Engineer: The target is an acyl carrier protein from Streptomyces, possibly just one domain of it. Its sequence is MRAEAAATIRAFLARRFPDETVEDGQDIFATGLATSLFTMELVRFVERTFGFEVPDRELQMSSFRSIDAMADLVVRMDTASATG

The starting antibody Fv is VH: QVQLVQSGAEVKKPGASVKVSCKASGYTLSLVGISWVRQAPGQGIEWMGWISRKDGSTNYAQKVQGRVTMTTDRSTSTAYMDLRSLRSDDTAVYYCARSRYYRDGGTIFITDIDVWGQGTTVTVSS VL: DVVMTQSPLSLPVTLGQPASISCRSSQSLVDSDGFINLNWFQQRPGQSPRRLIYKGSLRASGVPDRFSGSGSGTDFTLKISRVEAEDVGFYYCMQLLQLPLTFGGGTKVEIK

Folding the sequences together gives this model.
């Protein structure tokens, strides 16, 4: 789950920023690679790709700031479904 | 790890029905469902339909529409496929498979099929 | 319906040599995120299908790196860089652009 999520997110960012190398732990907003408006695009991408609705508490830049952060979000959502 | 465990092999006569079960063990995301596919001897793989684990909504392939009913039981994490009015050309191995999806404008999009059940052989013979 | 055409139907390969399987779709499988809505599956003799490649080029967990997927809007390739004995079986492409999901006809890989 997590490794595949990271690979998918990495591939998406590579297509969006083809001249950049984005490390898994790199904060894409703090380094200026992406704007805060890009966050909405990331939210929709994650929802479409991984099959969950991002809850309001996760609609913030910290959940989407890196490949690692988004992969961790996917794992949290996968774990939350098991408890339901 | 997620596993899909299907019910055992079935032998049926033409005109009968078969109900195949698919129990999920482990974890399932909130917007996942179960696809059902089949593979007849010497033939390729045919998608039969899909059911949402969340709300039970379905989408059936036109070839089997009217003869198939897919259901879920959330309390047991089990999906079912009931195929009626069996014919000899329904002889196949039937698979359930975990399907990730999203909905846009009322339309279902399956984005991945990642885990397959072990298969259930259904033989329809006189 | 999206028609998937797969070739060759039979692919005898010498151990240790590369193998290449082609899949063609009747319409583009590229989505708005730039991903190819195509999976590749392996079905070993007597077993259920196993996902090898998703999104056209991403390797599934536990799949050896000798497997790779590539392609453009309607033409796709699965490559095995060095065929091993365990790679014998059937290989299928499947499109996920739209319902109904449709599969290529399959390619039987065997050791000659």
């Amino acid at each position: 789950m997590r490794a595949e999520a990271a690979a998918t997110i990495r591939a998406f960012l590579a297509r969006r920023f083809p001249d950049e190398t984005v490390e898994d732990g790199q904060d894409i907003f703090a380094t200026g690679l992406a704007t805060s408006l890009f966050t909405m695009e990331l939210v929709r991408f994650v929802e479409r790709t991984f099959g969950f609705e991002v809850p309001d508490r996760e609609l913030q830049m910290s959940s989407f700031r890196s490949i690692d952060a988004m992969a961790d979000l996917v794992v949290r959502m996968d774990t939350a479904s098991a408890t339901g | 790890q997620v596993q899909l465990v299907q019910s055992g092999a079935e032998v049926k006569k033409p005109g009968a029905s078969v109900k195949v079960s698919c129990k999920a063990s482990g974890y399932t995301l909130s917007l996942v469902g179960i696809s059902w596919v089949r593979q007849a001897p010497g033939q390729g793989i045919e998608w039969m339909g899909w059911i949402s684990r969340k709300d039970g909504s379905t989408n059936y392939a036109q070839k089997v529409q009217g003869r198939v009913t897919m259901t879920t039981d959330r309390s047991t994490s089990t999906a079912y496929m009931d195929l009626r009015s069996l014919r000899s050309d329904d002889t196949a191995v039937y698979y359930c498979a975990r399907s990730r999806y999203y909905r846009d404008g009322g339309t279902i999009f399956i984005t991945d099929i990642d885990v397959w059940g072990q298969g259930t052989t259904v033989t329809v013979s006189s | 319906d999206v028609v998937m055409t797969q070739s060759p139907l039979s692919l005898p390969v010498t151990l240790g040599q590369p193998a290449s399987i082609s899949c063609r779709s009747s319409q583009s499988l590229v989505d708005s995120d730039g991903f190819i809505n195509l999976n590749w599956f392996q079905q070993r003799p007597g077993q259920s299908p196993r996902r090898l490649i998703y999104k056209g080029s991403l390797r599934a967990s536990g799949v050896p790196d000798r497997f790779s997927g590539s392609g453009s809007g309607t033409d796709f390739t699965l490559k095995i860089s060095r065929v091993e004995a365990e790679d014998v079986g059937f290989y299928y492409c499947m499109q996920l652009l739209q319902l109904p999901l449709t599969f290529g006809g399959g390619t039987k890989v065997e050791i000659k």

Where is the site?

Analyst: On a mostly helical surface that mixes aromatic and charged residues, including Glu4, Thr8, Phe12, Phe45, Arg48 and Asp78. These structures are models, and their effects on binding are computed rather than measured. Antibody residues carry VH or VL and are numbered sequentially along each chain; unlabelled residues are the target's.

Engineer: Can I order VH Tyr102Asp without losing binding?

Analyst: No, predicted binding drops sharply. The CDR-H3 tyrosine packs against Arg48, while the mutant has no reliable pose. Aspartate might seem a natural partner for arginine, and the contacts don't explain the loss.

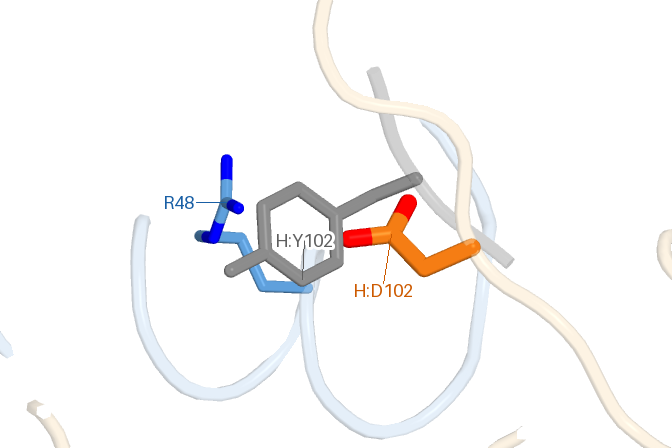
VH Tyr102Asp beside Arg48, with the old side chain gray, the new one orange and target residues blue. Only one of the repeated predictions is pictured each time, with dashes for its possible hydrogen bonds; a bond that most other predictions lack is treated as absent in the text.

Engineer: What follows from VH Leu29Thr and Tyr102Phe with VL Leu58Pro?

Analyst: Decline, predicted to be steep, with no dependable pose. VH Leu29 has no stable contact to lose, but VH Tyr102 lies on Arg48, and VL Leu58 on Thr8 and Ala11. Proline may distort CDR-L2, though no edit is isolated.

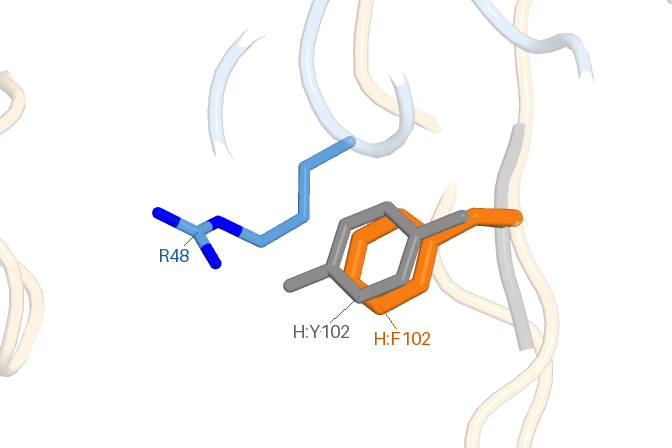
VH Tyr102Phe near Arg48, laid onto the earlier design's pose.

Engineer: Briefly, what should I expect from VH Thr28Val and Leu29Phe with VL Ala60Asp?

Analyst: Much weaker predicted binding. VH Thr28 only grazes Ser81 and Ala82, and VL Ala60 grazes Glu4. An aspartate there could repel Glu4, but without a trustworthy pose that is conjecture.

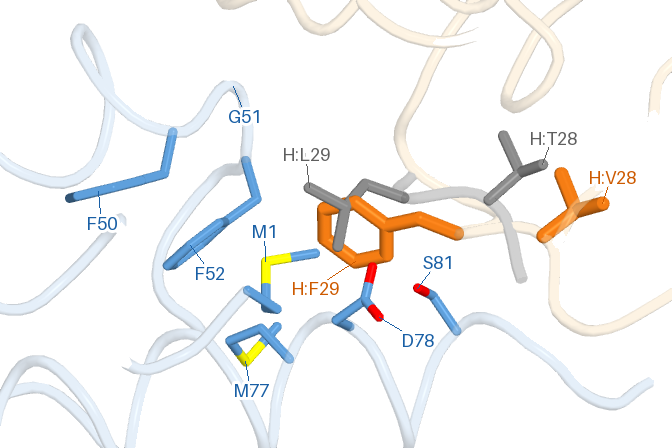
VH Thr28Val and Leu29Phe, with Phe50, Phe52, Asp78 and Ser81.

Engineer: Is VH Leu29Met an improvement?

Analyst: No, predicted binding is neither better nor worse. Unlike leucine, the flexible methionine packs on Phe52 and Asp78, and it makes a backbone hydrogen bond to Ser81. Extra contacts need not mean a better design, and the start remains the running best.

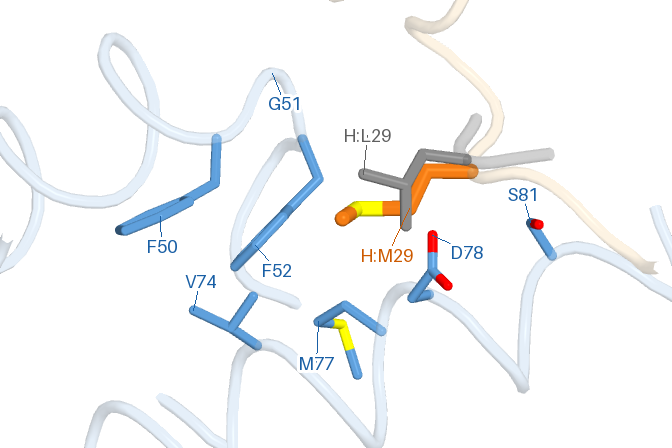
VH Leu29Met, with Phe52, Asp78 and Ser81.

Engineer: Can I safely order VH Thr28Asp with Arg100Asn?

Analyst: Yes, predicted binding holds steady, though the pair isn't kept. VH Asp28 just brushes Ala82. In CDR-H3, VH Arg100 packs on Met1 and hydrogen-bonds to the Phe50 backbone, whereas asparagine only skims Thr49.

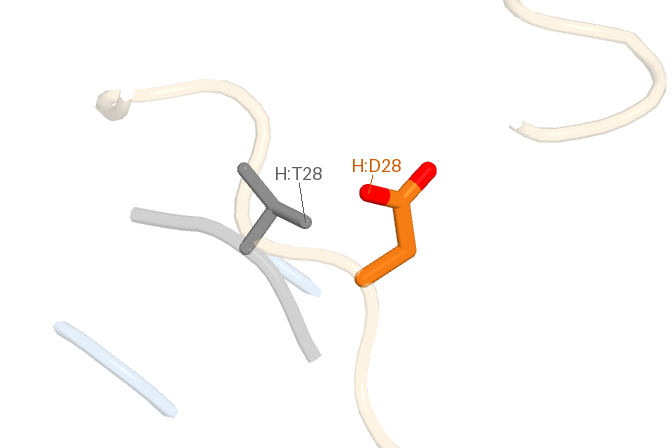
VH Thr28Asp, with no target residue close enough to draw.

Engineer: And a verdict on VH Arg100Asn alone?

Analyst: Improvement, in the prediction, making this the running best. The arginine's contacts go again, as does VL Phe35's packing on Thr8, while VH Leu29 gains Phe50. Perhaps a shorter, neutral side chain lets the loops settle better. By comparison, VH Thr28Asp appears to cancel that benefit.

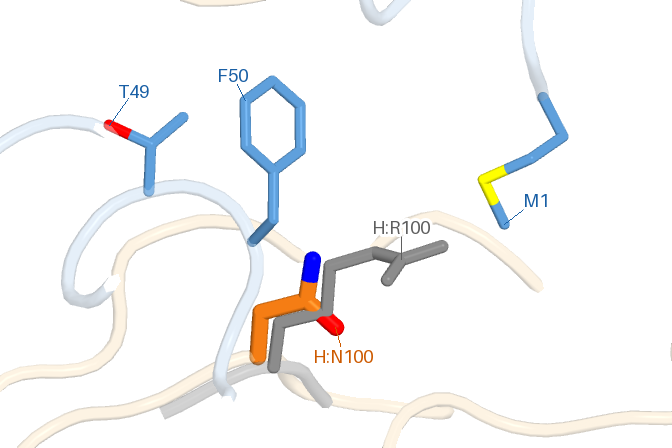
VH Arg100Asn, with Met1, Thr49 and Phe50.

Engineer: What is the expected effect of VL Tyr54Phe with Ala60Leu?

Analyst: It is expected to diminish binding greatly, and no convincing pose emerges. VL Tyr54, a framework residue, packs on Glu4 and hydrogen-bonds to its backbone and to Thr8. Phenylalanine lacks the hydroxyl for those bonds, though the bulkier VL Leu60 near Glu4 could also matter.

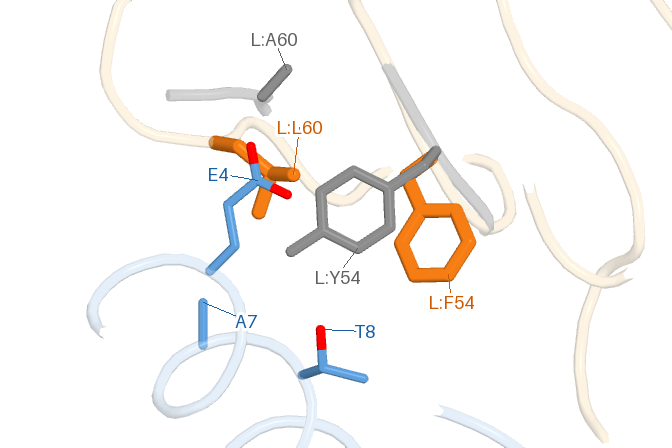
VL Tyr54Phe and Ala60Leu near Glu4, Ala7 and Thr8, laid onto the earlier design's pose.

Engineer: Does VL Tyr54Ser improve things?

Analyst: No, it is a predicted regression. Serine has a hydroxyl but makes no lasting contact, probably because it cannot reach Glu4 and Thr8. Elsewhere, VH Lys54 gains a salt bridge to Glu53, while VH Tyr27 loses Asp78 and VL Asp33 loses Phe12.

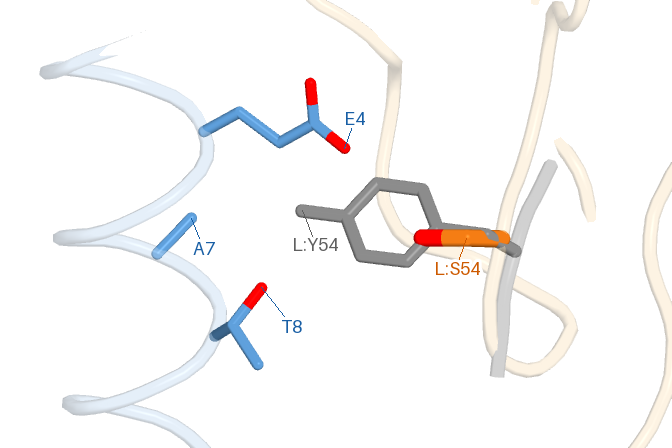
VL Tyr54Ser, with Glu4, Ala7 and Thr8.

Engineer: Can I order VH Val32Arg with VL Asn37Asp and Leu97Arg without losing binding?

Analyst: Yes, predicted binding improves, and all three join the running best. In CDR-H1, arginine forms a salt bridge with Asp78 where valine had no steady contact, although VH Tyr27 leaves Asp78 and VH Leu29 leaves Phe50. Neither VL position engages the target consistently, before or after. The bridge is a plausible cause, but it isn't isolated.

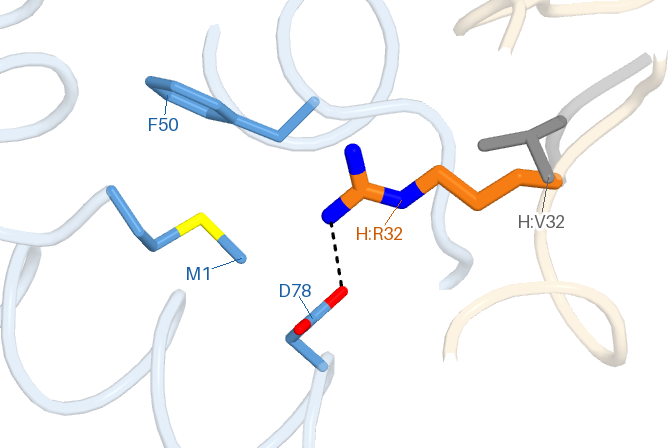
VH Val32Arg, with Met1, Phe50 and Asp78.

Engineer: How would you sum up VH Thr28Asn with VL Gly34Asp and Ser61Asn?

Analyst: No predicted change, so they aren't kept. VH Asn28 goes beyond threonine's light touch, hydrogen-bonding to the Met77 and Asp78 backbones. VL Asp34 retains the backbone bond to Arg15, while VL Asn61 loses serine's side-chain bond to Glu4. Gains and losses may cancel.

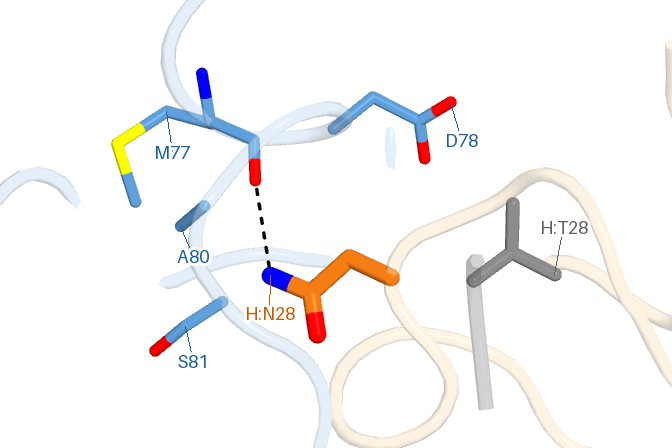
VH Thr28Asn, with Met77, Asp78 and Ser81.

Engineer: What is the short answer for VH Tyr102Arg with VL Tyr54Asn?

Analyst: Binding is expected to fall a long way, and the pose is uncertain. The first edit puts a positive charge by Arg48; the second removes the ring that lies against Glu4. Either could contribute.

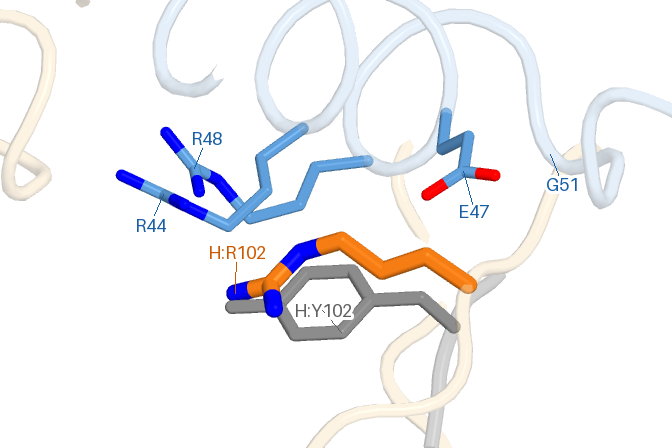
VH Tyr102Arg, with Arg44, Glu47 and Arg48.

Engineer: Is VL Ser32Lys with Tyr54Ala an improvement?

Analyst: No, a large predicted regression, without a credible pose. VL Ser32 sits at the edge of Arg48, which might repel lysine. Alanine cannot supply the tyrosine's hydrogen bonds to Glu4 and Thr8.

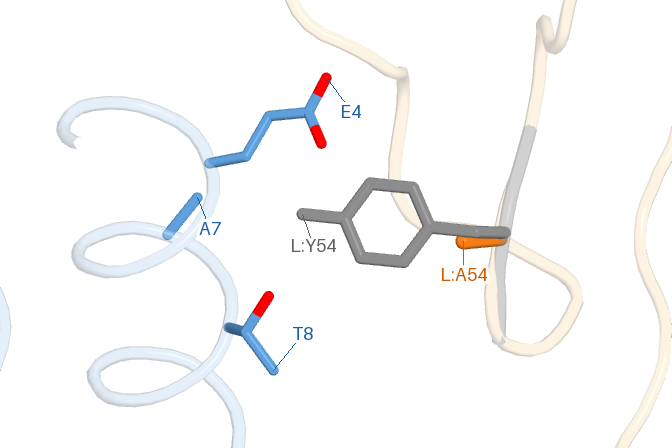
VL Tyr54Ala near Glu4, Ala7 and Thr8, laid onto the earlier design's pose.

Engineer: Is it safe to order VL Asp33Val with Tyr54His?

Analyst: No, predicted binding drops. In CDR-L1, valine keeps the aspartate's packing on Phe12 but loses Phe45. Histidine packs on Glu4 and Thr8 and hydrogen-bonds to Glu4, yet lacks tyrosine's bonds to Thr8 and the Glu4 backbone. It looks like a partial substitute, though the two effects can't be separated.

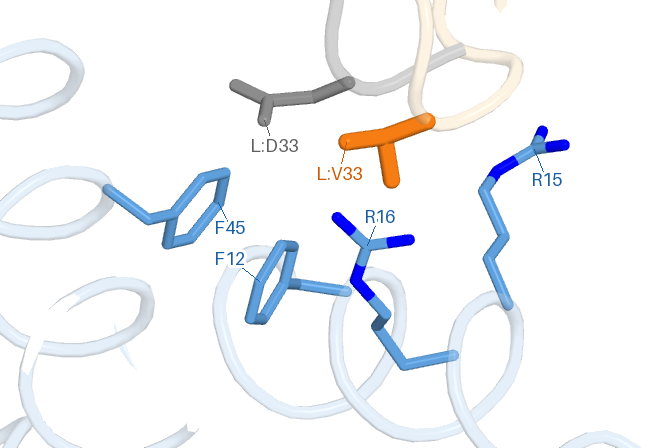
VL Asp33Val, with Phe12, Arg15 and Phe45.

Engineer: What effect does VH Ser30Thr with VL Gly34Tyr have?

Analyst: None is predicted, and the running best stays. Threonine gives up serine's packing and hydrogen bond with Ser81, suggesting these are dispensable. VL Tyr34 keeps the bond to Arg15, which uses the binder's backbone and so needs no particular side chain.

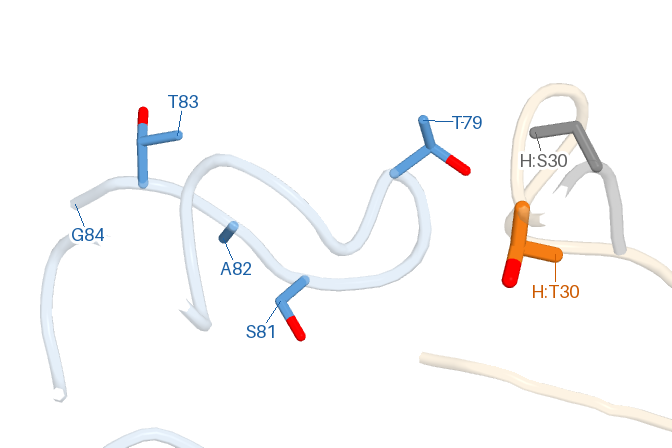
VH Ser30Thr, with Ser81 and Ala82.

Engineer: What do you expect of VH Thr28Asn and Tyr101Phe with VL Gly34Ala?

Analyst: No real effect on predicted binding, so nothing carries forward. VH Asn28 again bonds to the Met77 and Asp78 backbones. VH Phe101 grazes Gly51, as tyrosine does, and also Arg48. VL Ala34 loses the bond to Arg15, barely reaching it.

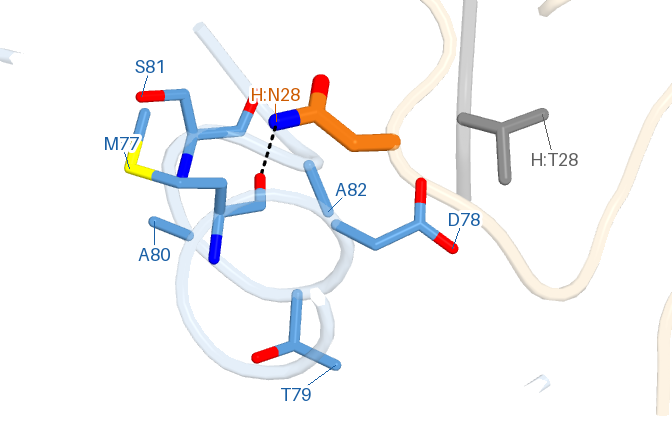
VH Thr28Asn, with Met77, Asp78 and Ser81.

Engineer: Does VH Arg98Gly with Tyr102Ala improve binding?

Analyst: Yes, a predicted improvement, and the new running best. Alanine still packs on Arg48, so the ring isn't essential here. VH Arg98 and VH Arg32 both lose their salt bridges to Asp78. Instead, VH Arg32 packs on Gly51 and bonds to its backbone, while VH Leu29 gains Phe52. Glycine makes no steady contact but may leave room for this rearrangement.

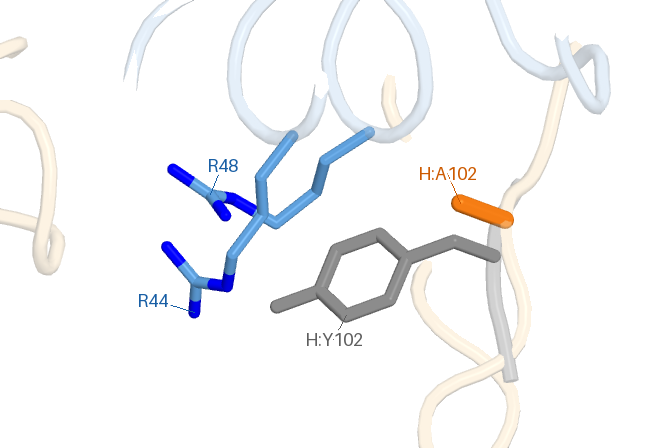
VH Tyr102Ala, with Arg44 and Arg48.

Engineer: Can I order VH Leu31Val, Ala102Tyr and Ile113Val without losing binding?

Analyst: Yes, predicted binding improves, and all three are kept. The restored tyrosine packs on Arg48, as alanine does. Neither valine has a stable target contact, nor do the residues they replace. VH Thr111 gains packing on Thr49, while VH Arg32 stops packing on Gly51. The contacts don't show which edit helps.

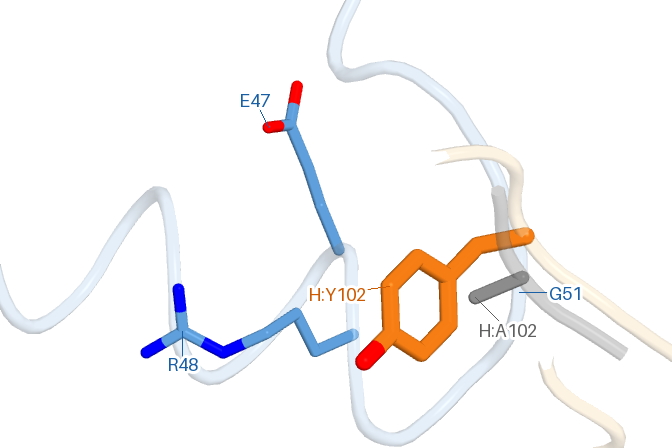
VH Ala102Tyr, with Glu47, Arg48 and Gly51.

Engineer: Which design is best overall?

Analyst: That last mutant, predicted to bind far better than the start, with a confidently modelled interface. It carries VH Leu31Val, Val32Arg, Arg98Gly, Arg100Asn and Ile113Val, plus VL Asn37Asp and Leu97Arg. Its sequence is VH: QVQLVQSGAEVKKPGASVKVSCKASGYTLSVRGISWVRQAPGQGIEWMGWISRKDGSTNYAQKVQGRVTMTTDRSTSTAYMDLRSLRSDDTAVYYCAGSNYYRDGGTIFITDVDVWGQGTTVTVSS VL: DVVMTQSPLSLPVTLGQPASISCRSSQSLVDSDGFIDLNWFQQRPGQSPRRLIYKGSLRASGVPDRFSGSGSGTDFTLKISRVEAEDVGFYYCMQLRQLPLTFGGGTKVEIK

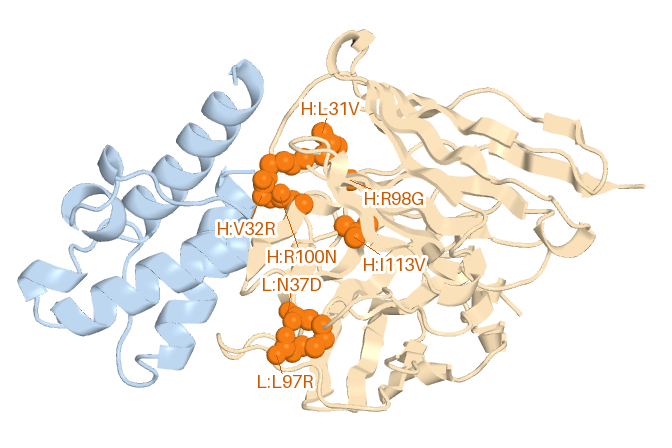
The final complex, with the target pale blue, the binder pale orange and side chains that differ from the start as orange spheres.

Engineer: So what does this target want from a binder?

Analyst: Around Glu4 and Thr8, the predictions favor VL Tyr54, with both reach and a hydroxyl, supported by VL Arg51's salt bridge, VL Ser61's hydrogen bonds and VL Leu58's packing. In the final model, aromatic VL Phe35 covers Phe12 and Phe45. Arg48 takes a salt bridge from VL Asp33, a hydrogen bond from VL Ser32 and packing from VH Tyr102, where alanine is also tolerated.

The backbone at Phe50 and Gly51 suits hydrogen-bond donors, here VH Asn100 and VH Arg32. Hydrophobic VH Leu29 covers Phe52, and VH Tyr27 rests on Ser81.

The predictions argue against replacing VL Tyr54, since every mutant that does so fares worse, and against aspartate, and possibly arginine, at VH position 102. They give little reason to chase extra contacts at VH position 28 or to insist on salt bridges to Asp78.